Reading a minibinder's interface, mutation by mutation

The starting design is a helical minibinder of 94 residues that rests its third, fourth and fifth helices, along with a connecting loop, against a bacterial RNA-binding protein.

Target sequence: MEIKIKDEYIKLDQLLKFANLVASGGEAKEVIKQGMVLVNGEIETRRGKKIRPSDIVSFADEEIMVK

Starting design: SNIDLRRVVEETVEQMDLTEEVRNEIRSRSMSEVESDIPPNPTLEDIEDAIANFFEDVYIEVSGPESLIDFQPRIHRLERRLRRVLRRILRRLQ

Predicted complex (target, then binder):
Amino acid sequence: MEIKIKDEYIKLDQLLKFANLVASGGEAKEVIKQGMVLVNGEIETRRGKKIRPSDIVSFADEEIMVK
Amino acid sequence: SNIDLRRVVEETVEQMDLTEEVRNEIRSRSMSEVESDIPPNPTLEDIEDAIANFFEDVYIEVSGPESLIDFQPRIHRLERRLRRVLRRILRRLQ
């Protein structure tokens, strides 16, 4: 899926919530800390990681392309 | 860490221009939510990040619309002010 952001970045946990891949911010934190989320092919464990246009986020067999 | 998280959070609430609803929600929450984001042997930046993420979580939960994308500019303006306040407080209290 593609997600267009209106600012320089979106934090990783907020992106997962917006994409409806998690039910809550608490769930977002858990899956990120458990190493279940990839940013540009690498495991990211920091929920506040800034995701910028052109980044690709992978979780639960879904890919998010940020524009 | 020798930093009193509840004191930092309370002083931050007092210095931020938050709605009463957001302020009350922050004050009602356990500091364990903040502590869970702090790594072992944290730097001041680690503590700042944990507290900032906590404030943003509450702000979004209380004030956020269904679409976070349109809300991002407001979140980022809040974050910039929040981090300036936090840095000032953390440097004084360390």
């Amino acid at each position: 899926m593609e997600i267009k952001i209106k600012d320089e970045y979106i934090k990783l946990d907020q992106l997962l919530k917006f994409a409806n891949l998690v039910a809550s911010g608490g769930e977002a934190k858990e899956v990120i800390k458990q190493g279940m989320v990839l940013v540009n092919g690498e495991i990211e464990t920091r929920r506040g990681k800034k995701i910028r246009p052109s980044d690709i986020v992978s979780f639960a067999d879904e890919e998010i392309m940020v524009k | 860490s020798n930093i009193d998280l509840r004191r930092v959070v309370e002083e931050t609430v007092e210095q931020m221009d938050l709605t009463e609803e957001v302020r009350n929600e922050i004050r009602s929450r356990s500091m364990s939510e903040v502590e869970s984001d702090i790594p072992p042997n944290p730097t001041l930046e680690d503590i700042e990040d944990a507290i900032a993420n906590f404030f943003e979580d509450v702000y979004i939960e209380v004030s956020g619309p269904e679409s976070l994308i349109d809300f991002q500019p407001r979140i980022h303006r809040l974050e910039r002010r929040l981090r300036r306040v936090l840095r000032r407080i953390l440097r004084r209290l360390q």

Helices 3 and 4 of the binder face a positively charged region formed by the target's K11, K29, K33 and R47. Helix 5 runs along the target's I5, K6, D7, Y9 and I10 and reaches its F18. Every structure here, like every gain, loss or tie, is estimated by computation rather than measured. Each trial is made from, and compared with, the best design so far, called the reference.

What does H76E, in helix 5, do to the starting design? Predicted binding is weaker. H76 lies against the target's D7 and Y9, hydrogen bonding to D7 and to the backbone of Y9, whereas the variant cannot be placed reliably on the target. A negative glutamate beside an aspartate is probably repelled.

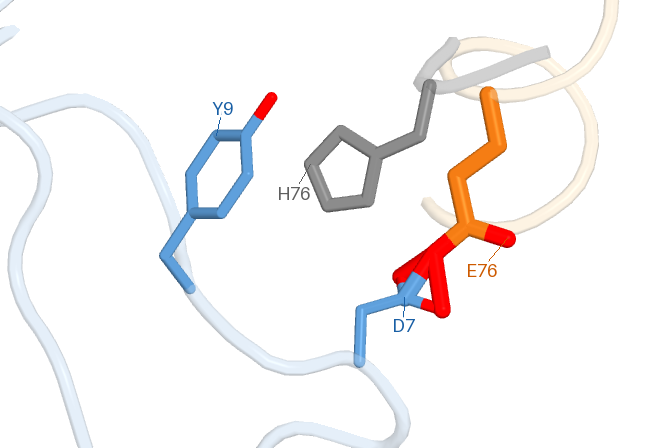
H76E is shown near the target's D7 and Y9, with the old side chain gray, the new one orange and target residues blue. Throughout, dashed lines are the polar contacts of just the one model drawn; the description keeps to bonds found in a majority of the models.

How does Q72D, one turn earlier in that helix, fare? Predicted affinity falls. Q72 touches the target's I10 and hydrogen bonds to its Q14; with aspartate, the binder's position becomes uncertain. The shorter, charged side chain may be costly to strip of water next to an isoleucine.

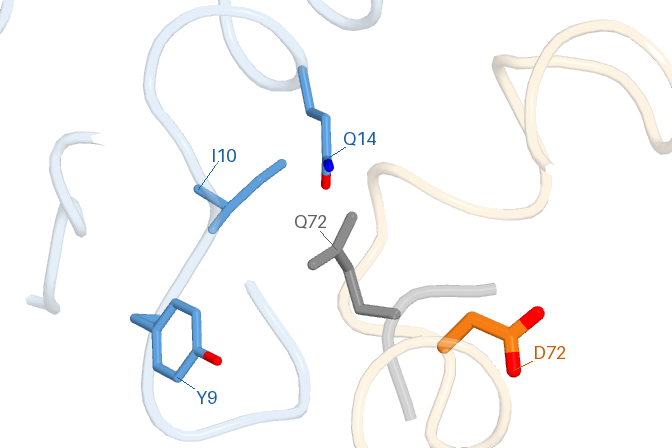
Q72D is overlaid on the earlier design's pose, with the target's Y9, I10 and Q14.

What if E56K reverses a charge in helix 4? The variant is predicted to bind worse. E56 forms a salt bridge with the target's K11, and lysine likely turns that attraction into repulsion, though the modelled complex is too uncertain to show it.

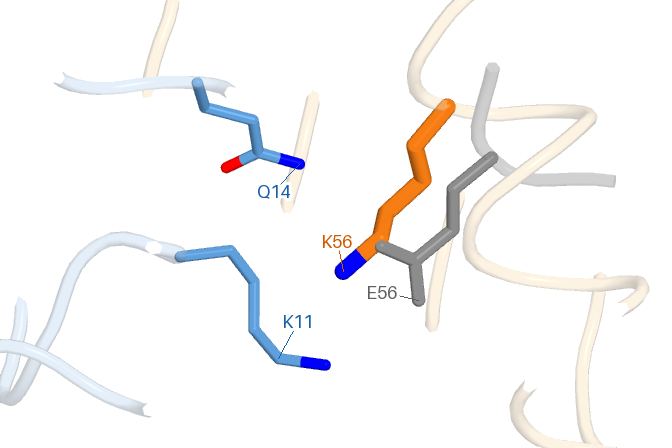
E56K appears beside the target's K11 and Q14.

What follows from E79P in helix 5? It is predicted to diminish binding. E79 hydrogen bonds to the target's Y9 and pairs with its K11. Proline can do neither, and it tends to disrupt helices because it has no backbone amide hydrogen. Either effect could explain why no dependable arrangement emerges.

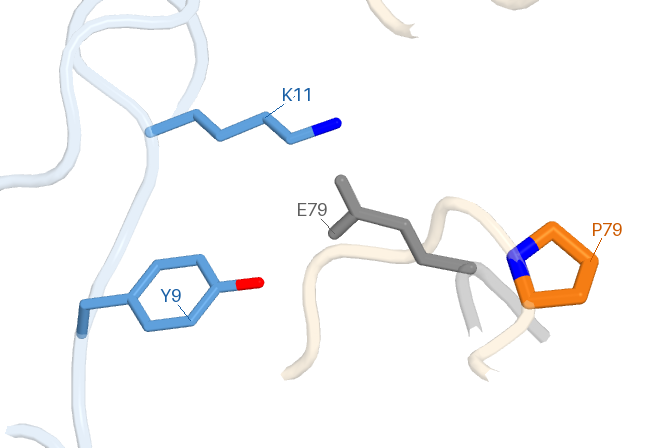
E79P is drawn with the target's Y9 and K11.

How do E56N in helix 4 and D70Q in helix 5 work together? Predicted affinity drops. The original acids form salt bridges with the target's K11 and K6, respectively, which neutral amides cannot do. The variant's placement is unclear, and the loss cannot be assigned to either mutation alone.

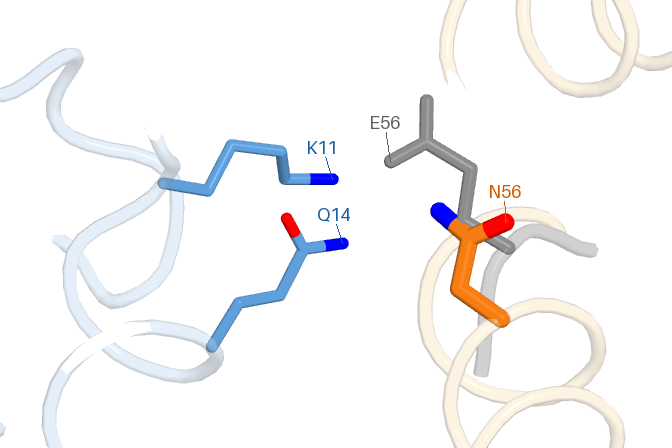
E56N is shown with the target's K11 and Q14.

And E56Q combined with Q72P? This pair is predicted to bind worse. Glutamine removes the charge that attracts the target's K11, while proline gives up the hydrogen bond to the target's Q14 and may bend helix 5. With no trustworthy model of the complex, either or both could be responsible.

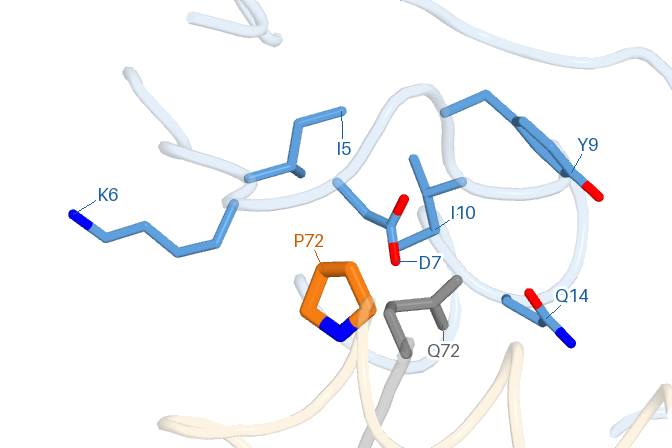
Q72P appears among the target's I5, K6, D7, Y9, I10 and Q14.

What happens with Q72L? Predicted binding is stronger. Leucine gives up the hydrogen bond to the target's Q14, keeps contact with its I10 and also rests against its D7. Taken with the aspartate and proline trials, this suggests that the site favors a nonpolar, helix-friendly side chain over that bond. Q72L is carried forward into the reference.

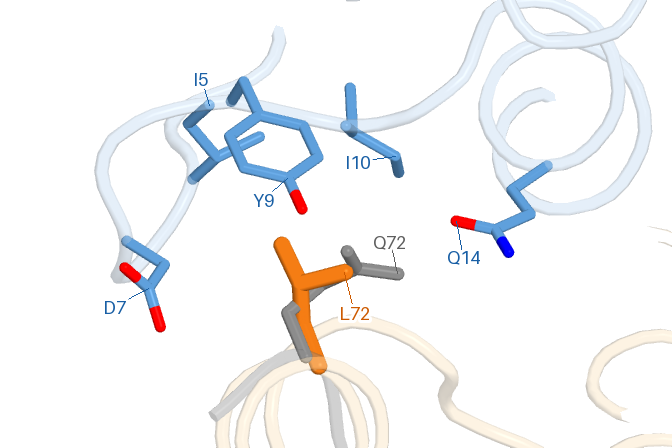
Q72L is drawn among the target's I5, D7, Y9, I10 and Q14.

Does L68K, in the loop before helix 5, make a difference? Predicted affinity is about the same. L68 leans on the target's Q14 and F18, while lysine only grazes F18, so those leucine contacts seem to contribute little. The reference keeps L68.

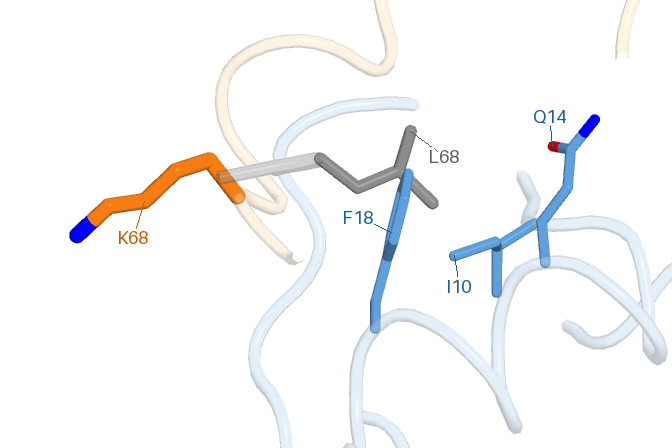
L68K is shown near the target's I10, Q14 and F18.

What is the effect of H76Q? Predicted affinity falls sharply. The reference holds H76 against the target's D7 and Y9, but the variant has no well-defined position. Glutamine is neutral and can hydrogen bond, so charge repulsion cannot explain both substitutions tried here. The shape and bonding geometry of the histidine ring probably matter.

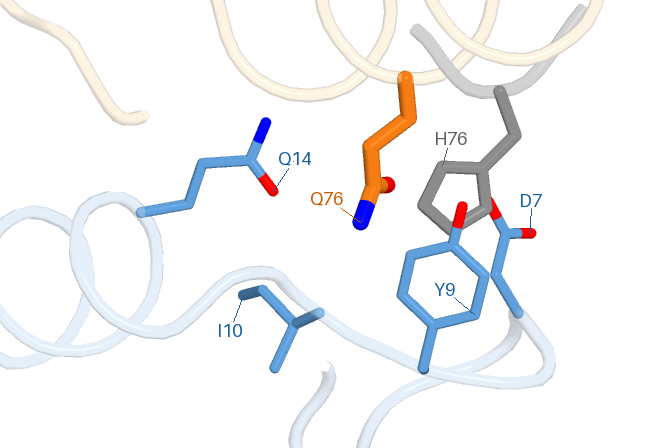
H76Q appears with the target's D7, Y9, I10 and Q14.

How about S36N in helix 3? Predicted binding is essentially unchanged. The backbone hydrogen bond to the target's K33 survives. The serine's hydrogen bond to the target's K29 disappears, but the binder's D57 gains a salt bridge with that lysine, perhaps in compensation. The mutation is not kept.

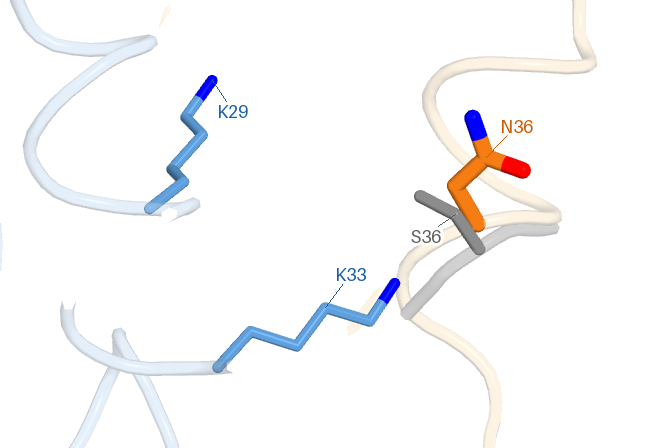
S36N is drawn beside the target's K29 and K33.

What comes of D70L and R83W, both in helix 5? Together they are predicted to diminish binding. D70 pairs with the target's K6, and R83 sits near the target's similarly charged K11; neither replacement stays in contact with the target. The lost salt bridge is a plausible cause, but this trial does not separate the mutations.

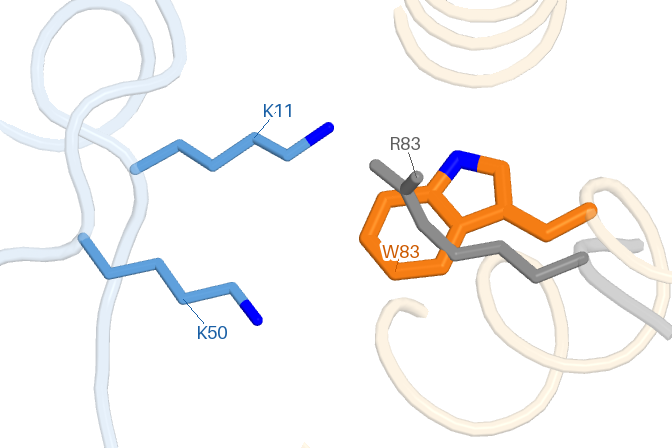
R83W is shown with the target's K11 and K50.

Where does L72K lead? Predicted binding is much weaker. L72 nestles against the target's D7 and I10, while the lysine variant cannot be positioned with any certainty. Lysine might seem a partner for that aspartate, yet both charges tried at position 72 fare poorly, consistent with a need for nonpolar contact.

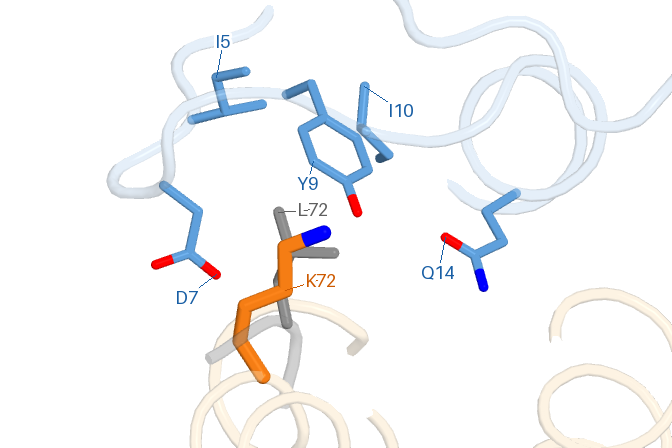
L72K appears among the target's I5, D7, Y9, I10 and Q14.

What does R83L do on its own? Predicted affinity falls. Leucine removes the positive charge near the target's K11 but finds no lasting contact, and the binder shifts. Among the changes, the binder's D49 takes over from E56 in pairing with the target's K11, N53 gains a hydrogen bond to the target's K17, and S36 loses its bond to the target's K29. The contacts do not explain why arginine helps, but removing an apparent repulsion evidently guarantees no gain.

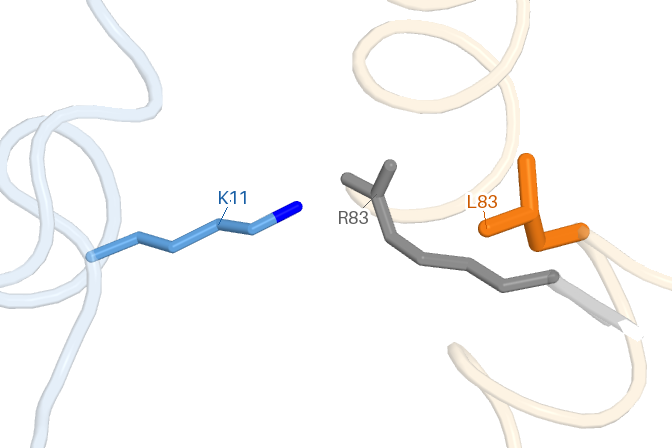
R83L is drawn near the target's K11.

How does I69A, early in helix 5, fare alongside H76Q? The variant is predicted to bind far worse. I69 contacts the target's I5, K6 and F18, and H76 its D7 and Y9; where the replacements sit is unresolved. Since H76Q alone brings a large loss, the trial says little about alanine.

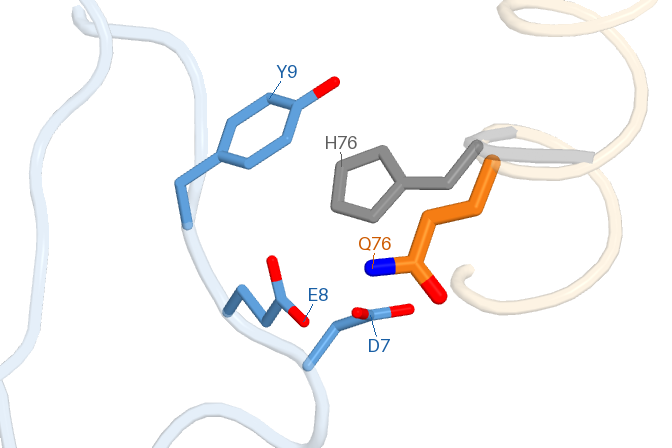
H76Q is overlaid on the earlier design's pose, with the target's D7, E8 and Y9.

What about L68N with I69M, where the loop meets helix 5? Predicted affinity rises. Asparagine only brushes the target's F18, where leucine met both Q14 and F18. Methionine keeps isoleucine's contact with the target's F18 and trades its I5 and K6 for I3. That long, flexible side chain may suit the nonpolar patch, although neither mutation is tested alone. Both join Q72L in the reference.

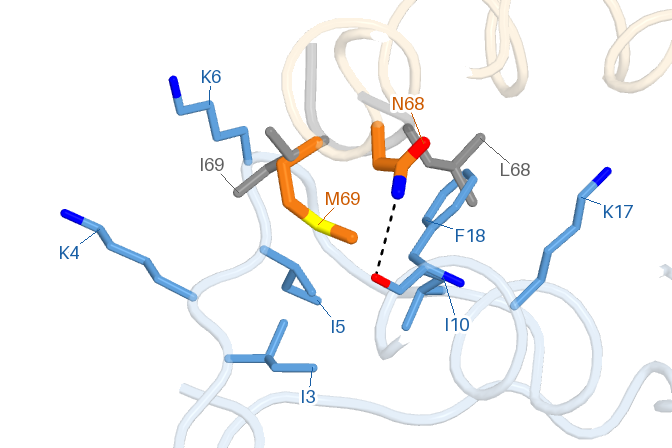
I69M and L68N are shown with target residues including I3, I5, K6 and F18.

What does N53L bring to helix 4? It is predicted to boost binding. N53 hydrogen bonds to the target's K11 and touches its R47; leucine drops the bond and lies against the target's R47 and G48. An arginine's hydrocarbon stem and an adjacent glycine can offer a surface for nonpolar packing, which may explain the gain. The reference takes on N53L.

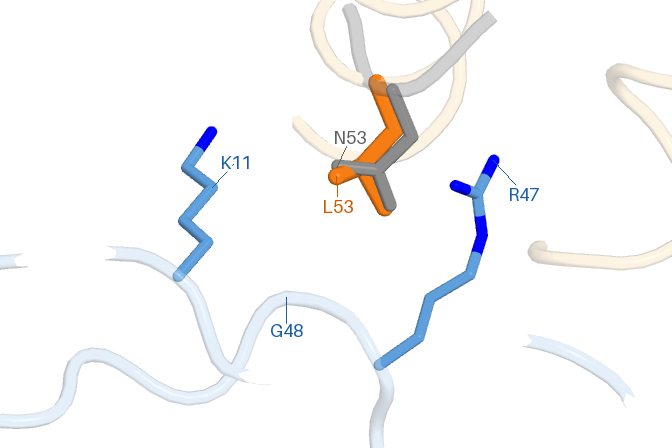
N53L appears beside the target's K11, R47 and G48.

How does the design respond to D57E, a turn further along helix 4? It is predicted to bind better. D57 forms salt bridges with the target's K29 and R47 but lies close to its negative D13. Glutamate keeps the R47 bridge, loses the K29 bridge and clears D13. Meanwhile, the binder's I60 gains contact with the target's K17 and F18, and the binder's I75 also reaches F18. The extra methylene may ease repulsion and let the helices settle more snugly. D57E is kept.

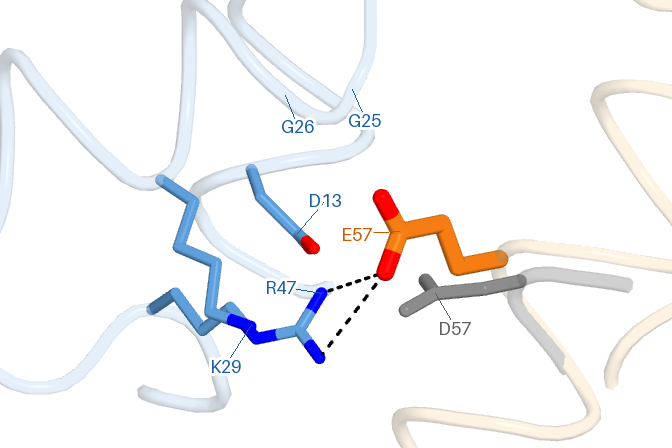
D57E is drawn with the target's D13, G25, G26, K29 and R47.

The best design overall carries N53L, D57E, L68N, I69M and Q72L. It is predicted to bind far better than the starting design, and its interface is modelled with confidence.

Final design: SNIDLRRVVEETVEQMDLTEEVRNEIRSRSMSEVESDIPPNPTLEDIEDAIALFFEEVYIEVSGPESNMDFLPRIHRLERRLRRVLRRILRRLQ

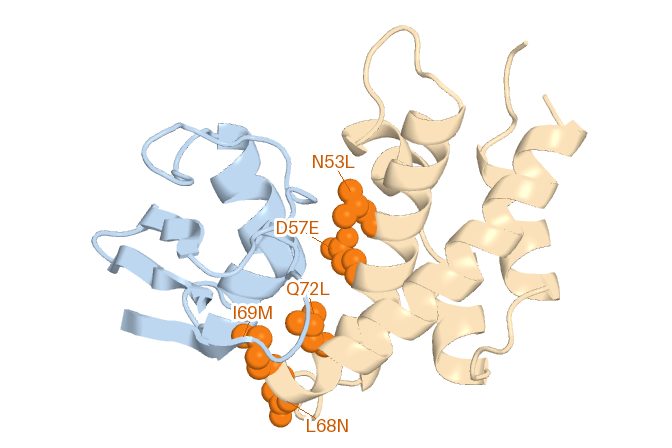
The whole final complex shows the target in pale blue and the binder in pale orange, with side chains that differ from the start as orange spheres.

For this target, the predictions favor a binder that combines nonpolar packing with well-placed polar groups. Hydrophobic side chains suit binder positions 53, 60, 69, 72 and 75. L53 covers the target's R47 and G48, M69 its I3, I10 and F18, and L72 its D7 and I10, while I60 and I75 also gather around the target's F18.

On the polar side, the predictions favor histidine at 76 against the target's D7 and Y9, and glutamates at 56 and 79 around its K11. The target's R47 is met by the binder's D37 and by an acid at 57, where glutamate does better than aspartate. Binder positions 36 and 68 tolerate the polar replacements tried, while arginine at 83 is preferred to leucine despite its like-charged neighbor. The predictions argue against replacing H76, putting either charge at 72, reversing the charge at 56, or introducing proline into the binding face of helix 5.